Shaping a nanobody for a bacterial PIN domain

A phenylalanine sits in a loop of this bacterial PIN domain-containing protein, offering an aromatic surface among aliphatic and charged neighbours. That patch is the site for our nanobody. Every structure and binding outcome here comes from prediction, with nothing measured.

Target: MSGRYLLDTNAIINLLKDENASFKFKDKKGVYFVSIITEMELLSFKDITKQDKIKIKKFLPKSCIININKAIKDKTIELRKKKSIKLPDAVICATAMVKNLTLVSDDERLSKIKGLNIVALSDFVD

Starting nanobody: QVQLVESGGALVQPGGSLRLSCAASGFTIGYYDVRWYRQAPGKEREWVAGMKGGRSSTSYEDSVKGRFTISRDDARNTVYLQMNSLKPEDTAVYYCNVKFITSYWGQGTQVTVSS

Computed backbone of the complex, before any changes:
């Protein structure tokens, strides 16, 4: 059984810190997704080294980018009415909930959101 | 092109003070974890102090706590290590290290504490 996962920005950055970037995921057959918001954040880092930009850009074609549709927009608004949560985080959580994905994130504030399946990065990799 | 250049190393008396600088060029240190390491002759390089990128958290090796202070000036793109109450055991080449995804090192600056 392969899981379906959504990686947040910090999870991706921390995965890339491994020079041999083999992404030692415990779920070898899992399907991995990235929100359009996370793509925007990853591509918006300015004044980082060219080598770090290249590593980020090589990662993105290997993942399935999820755009914001009406259902994700509506869930984002709902989450923001109920919680003091920043818009990018709300989009990411809404994406995971609407698409039935397990969010990979070390943000402890997000672990408190009911209906969100979330795992820490350290519990996700070998 | 990425460069880290340490400076401020000198010969000082025990009990003296030095301020090391690490000037970065080719990128901006704002996202980067910044660290100082040192290496005495014949010994392995050891971590001394660190400051996480995007946060104010600092950490120190036990033997330097209370004596050394790491700081950064993002406007000058520079990392500092203030070293007080220096001891002969602090004699080493001091290296600046920065990391966001890739790790970068300077060439080092010599600190010698001797009477």
């Amino acid at each position: 059984m392969s899981g379906r996962y959504l990686l947040d920005t910090n999870a991706i950055i921390n995965l890339l810190k491994d020079e041999n970037a083999s992404f030692k995921f415990k779920d070898k057959k899992g399907v991995y997704f990235v929100s359009i918001i996370t793509e925007m954040e990853l591509l918006s880092f300015k004044d980082i080294t060219k080598q770090d930009k290249i590593k980020i850009k090589k990662f993105l074609p290997k993942s399935c980018i999820i755009n914001i549709n009406k259902a994700i927009k509506d869930k984002t608004i709902e989450l923001r009415k109920k919680k003091s949560i920043k818009l990018p985080d709300a989009v990411i959580c809404a994406t995971a909930m609407v698409k039935n994905l397990t969010l990979v994130s070390d943000d402890e504030r997000l672990s408190k959101i009911k209906g969100l399946n979330i795992v820490a990065l350290s519990d996700f990799v070998d | 092109q990425v460069q880290l250049v340490e400076s401020g190393g000198a010969l000082v008396q025990p009990g003296g003070s030095l301020r090391l600088s690490c000037a970065a060029s080719g990128f901006t240190i704002g996202y980067y974890d910044v660290r100082w390491y040192r290496q005495a002759p014949g010994k392995e390089r050891e971590w001394v102090a660190g400051m996480k990128g995007g946060r104010s958290s600092t950490s120190y090796e036990d033997s330097v706590k209370g004596r050394f202070t790491i700081s950064r000036d993002d406007a000058r793109n520079t990392v500092y290590l203030q070293m007080n109450s220096l001891k002969p055991e602090d004699t080493a080449v001091y290296y600046c290290n920065v990391k966001f995804i890739t790790s970068y090192w300077g060439q080092g600056t010599q600190v010698t504490v001797s009477s």

Numbering runs sequentially along each chain, without an antibody scheme. Each candidate edits the parent, the best design so far.

At the start, the nanobody's CDR1 loop lies along the target's Phe45 to Thr49 stretch. CDR3 reaches a hydrophobic patch around target Ile13, Leu16 and Ile56, and a polar helix face bearing Gln51, Asp52 and Lys55.

Q: What does Tyr32Arg/Phe100Lys/Tyr104Phe do?

A: It ranks far worse, with no reliable pose. The parent's Phe100 rests on target Ile13, Phe45 and Ile48, probably poor company for lysine's charge. Phenylalanine at 104 also lacks the hydroxyl available for hydrogen bonding near target Thr49 and Gln51.

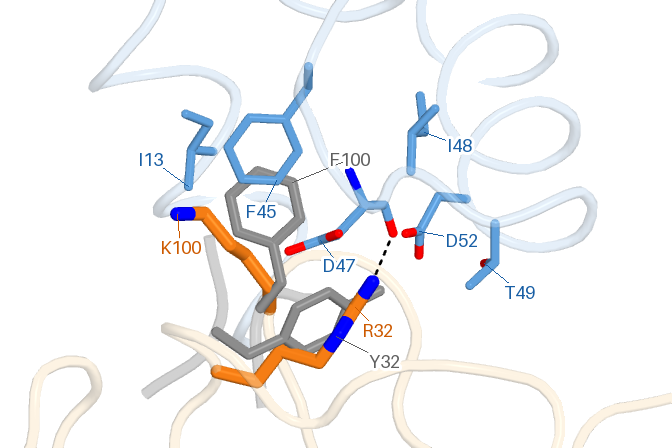
Tyr32Arg and Phe100Lys near target Phe45, Ile48 and Asp52, with old side chains gray, new ones orange and target residues blue. The close-ups each come from a single predicted structure, whose polar contacts are dashed; some don't hold up in repeat predictions, and the text doesn't count them.

Q: How does Tyr32Ile/Ile101Phe/Thr102Leu fare?

A: It underperforms badly in silico, and its placement is uncertain. Tyr32 and Thr102 both hydrogen-bond to target Asp52 in the parent, which their nonpolar replacement side chains cannot do.

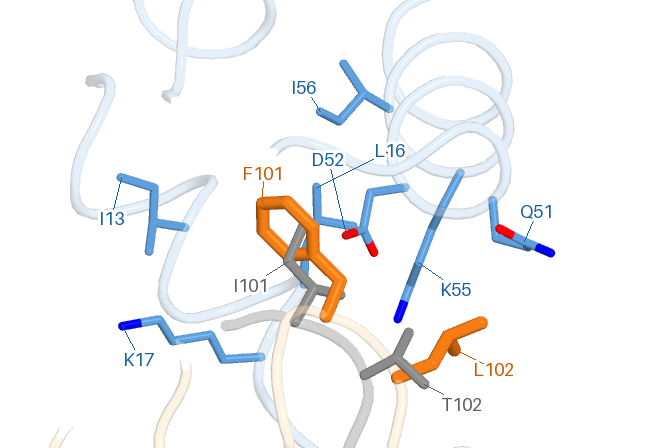
Ile101Phe and Thr102Leu near target Leu16, Asp52 and Lys55.

Q: And Thr28Ser/Tyr31Asn/Tyr32Arg?

A: This ranks much worse, without a trustworthy complex. Thr28 lay against target Asp47, Tyr31 against Phe45 and Ile48, and Tyr32 against Ile48. Trimming a methyl and two rings together may leave CDR1 too little grip.

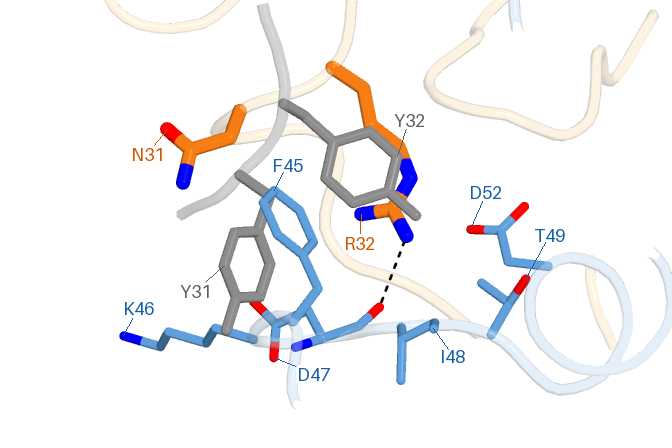
Tyr31Asn and Tyr32Arg beside target Phe45, Asp47 and Ile48.

Q: What comes of Asp33Ser/Phe100Trp/Ile101Leu?

A: A far worse rank, and no dependable pose. Asp33 only grazed target Lys17, whereas Ile101 nestled against Ile13, Leu16 and Ile56. Both CDR3 replacements remain hydrophobic, so shape may matter here.

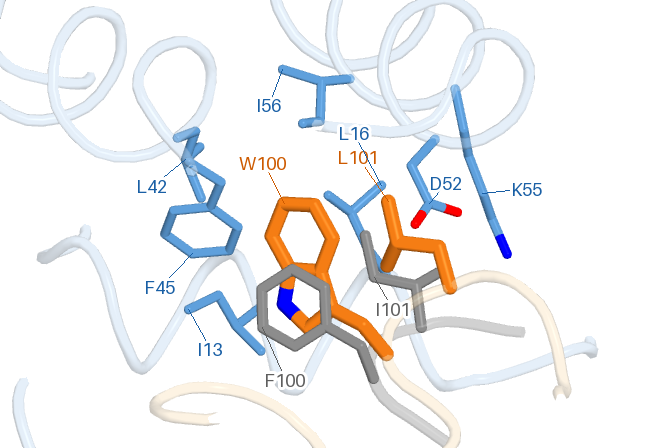
Phe100Trp and Ile101Leu near target Ile13, Leu16 and Phe45.

Q: Where does Thr28Tyr/Tyr31Asp/Ile101Gln land?

A: Far below the parent in silico, with binding geometry unresolved. Glutamine would bring a polar amide to Ile101's hydrophobic patch, and Asp31 a negative charge near target Phe45 and Asp47. Either could be costly.

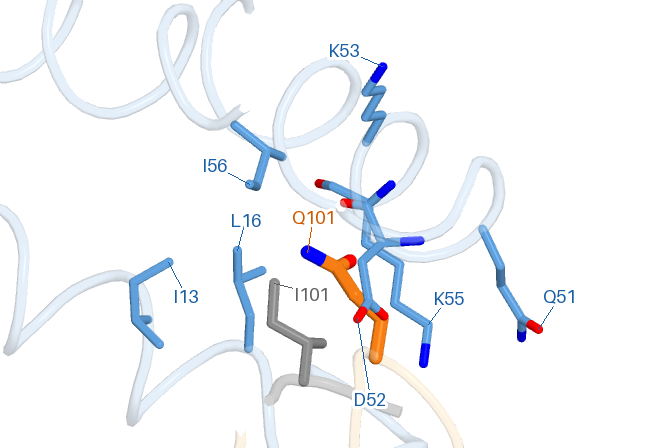
Ile101Gln laid onto the parent's pose, near target Ile13, Leu16 and Ile56.

Q: What about Phe27His/Tyr31Arg/Phe100Asp?

A: The candidate ranks much worse and has no convincing pose. Aromatic contacts with target Thr49, Phe45 and Ile48 are handed to more polar side chains. Aspartate seems particularly ill-suited to Phe100's greasy surroundings.

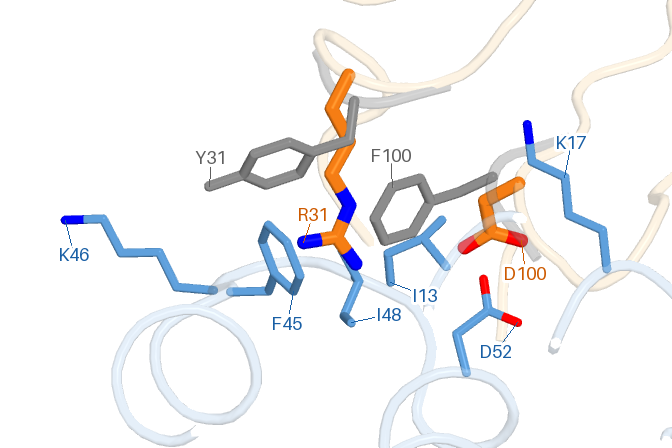
Tyr31Arg and Phe100Asp laid onto the parent's pose, near target Ile13, Phe45 and Ile48.

Q: How does Phe100Ile/Ile101Pro/Thr102Val compare?

A: It underperforms heavily in silico, leaving the pose in doubt. Valine matches threonine's shape but lacks the hydroxyl for target Asp52 and Lys55, while proline removes a backbone NH and could distort CDR3.

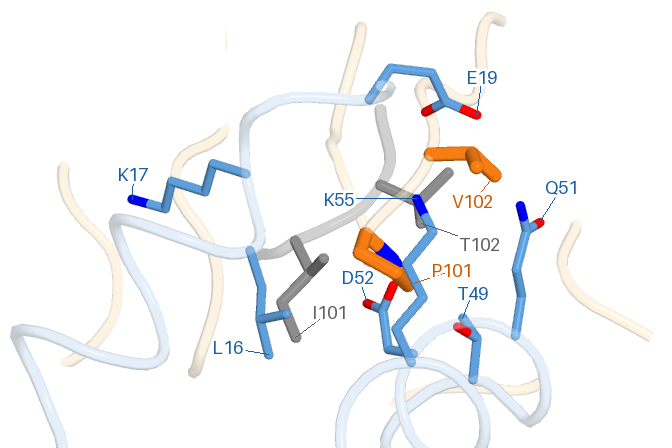
Ile101Pro and Thr102Val laid onto the parent's pose, near target Leu16, Asp52 and Lys55.

Q: What happens with Phe27Tyr/Thr28Ser/Tyr104Lys?

A: The rank is far worse, and no clear complex emerges. The parent's rings at 27 and 104 both lean on target Thr49. Flexible lysine may be a poor substitute for Tyr104, which combines that packing with hydrogen bonding.

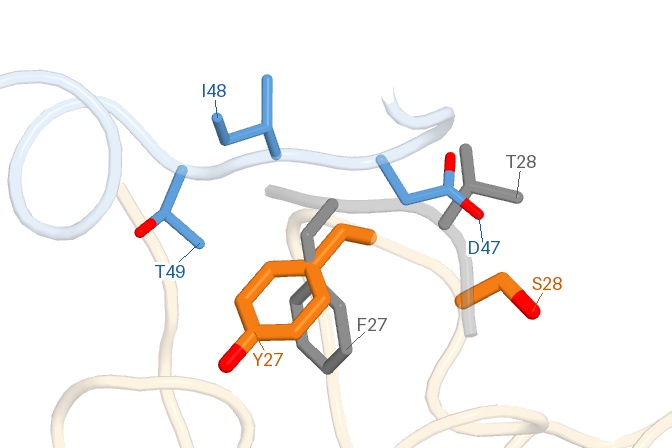
Phe27Tyr and Thr28Ser beside target Asp47, Ile48 and Thr49.

Q: And Phe27Met/Tyr32Leu/Ile101Met?

A: It too ranks far worse, with no credible placement. Leucine cannot reproduce Tyr32's hydrogen bonds to target Asp52 and the Thr49 backbone, and the methionines may pack less firmly than the rigid side chains they replace.

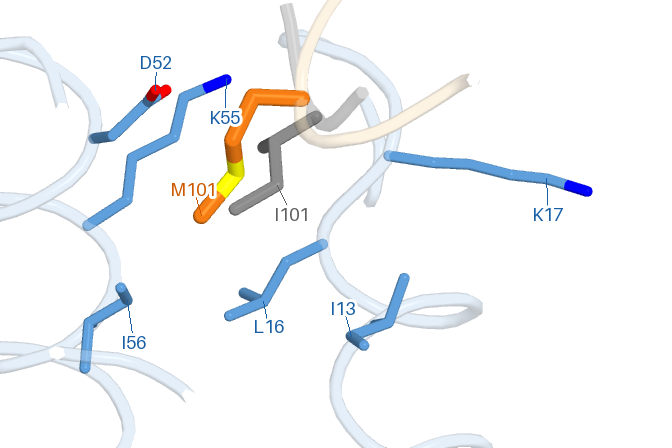
Ile101Met near target Ile13, Leu16 and Ile56.

Q: What does Phe27Trp/Phe100Tyr/Tyr104Trp bring?

A: It underperforms by a wide margin in silico, without a settled pose. All three positions stay aromatic but grow, perhaps crowding target Thr49 or the surface of Ile13 and Phe45.

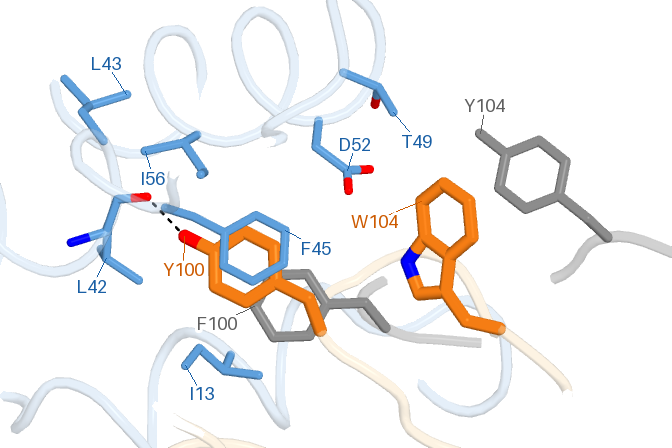
Phe100Tyr and Tyr104Trp near target Ile13, Phe45 and Thr49.

Q: How does Tyr31Asn/Tyr32Arg/Lys99Gln fare?

A: It ranks far better and becomes the parent. Lys99 lay against target Lys17, positive beside positive. Gln99 keeps that contact without the charge and hydrogen-bonds to target Glu19. Asn31 stays on target Phe45, while Arg32 trades tyrosine's contacts for packing on Phe45 and a hydrogen bond to the Asp47 backbone.

Elsewhere, binder Ser103 gains a backbone hydrogen bond to target Asp18, and Phe100 touches Asp52. In exchange, binder Val2 and Phe27 leave target Thr49, Thr28 loses its backbone bond to Asp47, and Arg35 comes near the like-charged Lys17.

The same edits at 31 and 32 ranked far worse alongside Thr28Ser. That suggests Gln99, retaining Thr28, or both matter, though no edit is isolated.

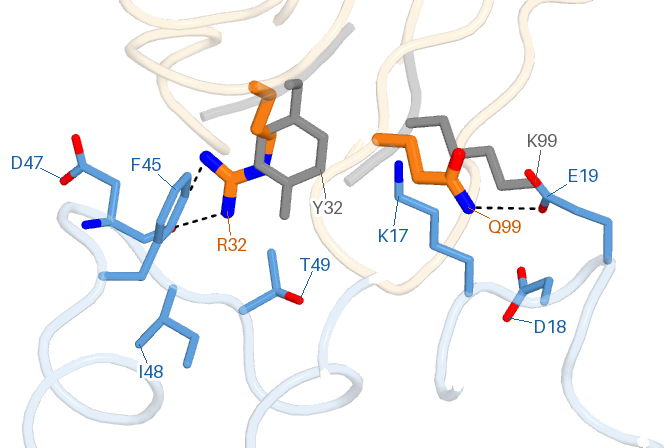
Tyr32Arg and Lys99Gln near target Lys17, Glu19, Phe45 and Asp47.

Q: What about Arg32Tyr/Thr58Ile/Gln99Glu?

A: This one ranks worse. Tyr32 reproduces arginine's contacts with target Phe45 and Asp47, and position 58 in CDR2 makes no lasting contact. Glu99 forms a salt bridge with target Lys17 but loses the hydrogen bond to Glu19. Repulsion from that glutamate might offset the bridge and some added CDR3 contacts, although the cause is unresolved.

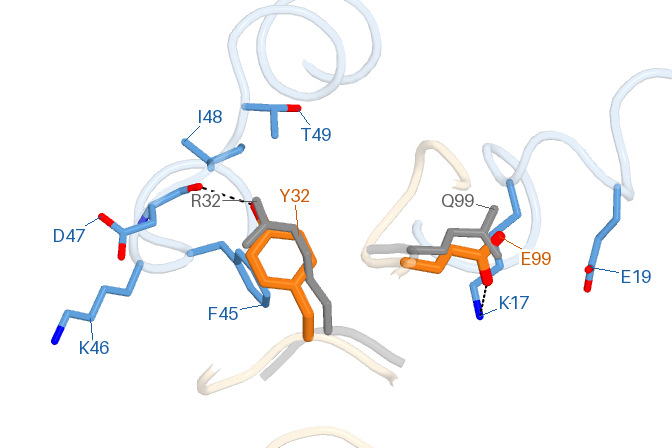
Arg32Tyr and Gln99Glu near target Lys17, Glu19 and Phe45.

Q: Where does Gly30Ser/Val34Ser/Ser56Gly land?

A: It outperforms the parent in silico and takes its place. None of these positions steadily touches the target, before or after. Yet binder Phe27 returns to target Thr49 and Thr28 gains hydrogen bonds to Asp47, while Phe100 leaves Asp52. The edits may reposition CDR1 indirectly.

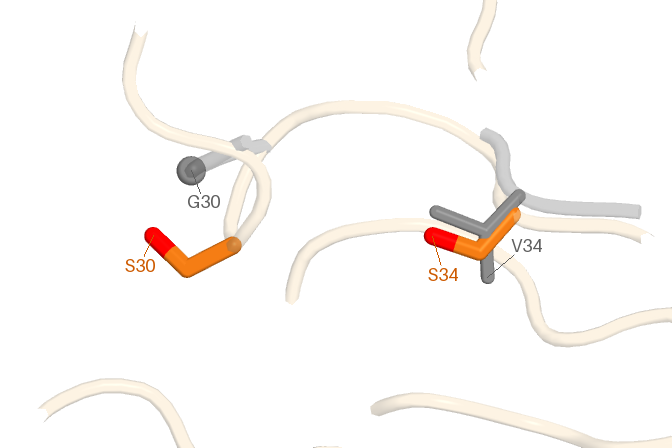
Gly30Ser and Val34Ser, with no target residue close enough to draw.

Q: What comes of Phe100Tyr/Thr102Gly/Tyr104Gln?

A: The candidate ranks far worse, with no reliable pose. Glycine removes the side chain serving target Asp52 and Lys55, glutamine removes the ring on Thr49, and Tyr100 adds a hydroxyl near Ile13 and Phe45. Any of these could contribute.

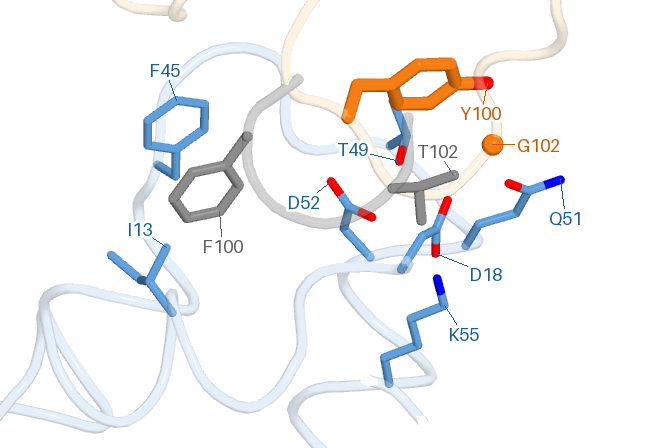
Phe100Tyr and Thr102Gly laid onto the parent's pose, near target Phe45, Asp52 and Lys55.

Q: How does Phe27Ile/Gln99Asn/Tyr104Asn compare?

A: It underperforms sharply in silico, and its placement is unclear. Both rings on target Thr49 disappear. Asn99 keeps the amide but, being one carbon shorter, may not reach target Glu19.

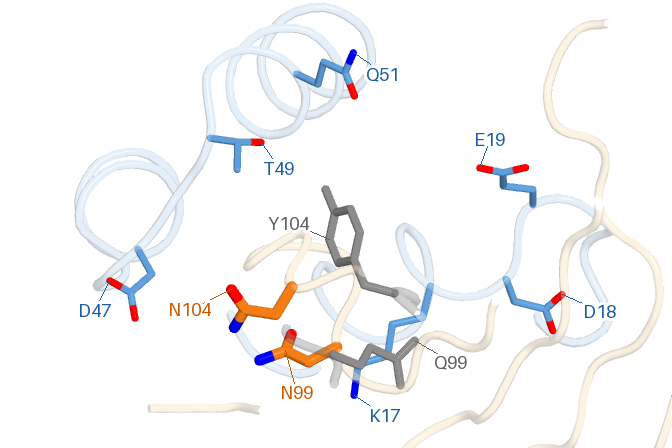
Gln99Asn and Tyr104Asn near target Glu19, Thr49 and Gln51.

Q: And Arg32Lys/Phe100His/Ile101Trp?

A: It ranks much worse, without a trustworthy complex. Lysine lacks arginine's flat group for lying against target Phe45, and histidine is more polar than Phe100. Tryptophan may overfill Ile101's space by target Leu16 and Ile56.

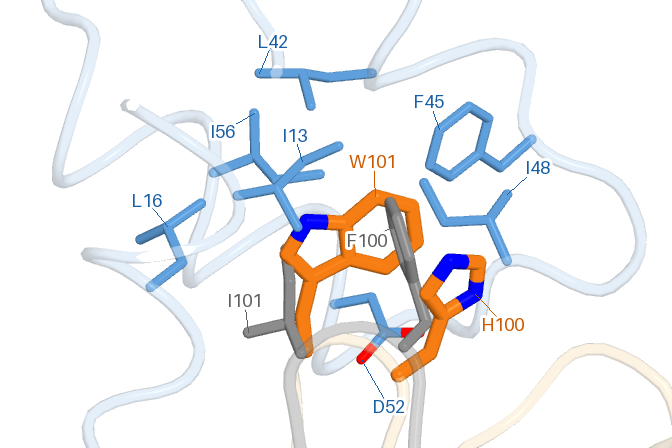
Phe100His and Ile101Trp near target Leu16, Phe45 and Ile56.

The best design carries Gly30Ser/Tyr31Asn/Tyr32Arg/Val34Ser/Ser56Gly/Lys99Gln. It ranks far better than the start, with a confidently predicted interface.

Best nanobody: QVQLVESGGALVQPGGSLRLSCAASGFTISNRDSRWYRQAPGKEREWVAGMKGGRGSTSYEDSVKGRFTISRDDARNTVYLQMNSLKPEDTAVYYCNVQFITSYWGQGTQVTVSS

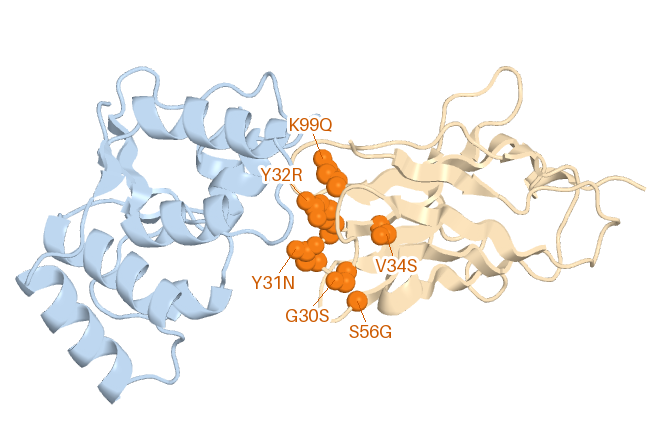
The final complex, with the target pale blue, the binder pale orange and side chains that differ from the start as orange spheres.

For this target, the predictions favor a hydrophobic CDR3 tip with polar flanks. Binder Phe100 covers target Ile13 and Phe45, and Ile101 fits against Leu16 and Ile56. Thr102 supplies a small hydroxyl side chain for target Asp52 and Lys55, Tyr104 a ring and hydrogen bonds for Thr49 and Gln51, and the backbone at 101 and 103 engages Asp18. Between target Lys17 and Glu19, the favored design has neutral glutamine at 99.

In CDR1, they favor Phe27 on target Thr49 and Thr28 hydrogen-bonding to Asp47. Asn31 and Arg32 rest on target Phe45 while bonding to the backbone of Lys46 and Asp47, respectively.

The models argue against charge or extra bulk at binder positions 100 and 101, losing the hydroxyl at 102, and replacing the rings at 27 and 104. Because edits always came in groups, these preferences describe combinations more securely than single residues.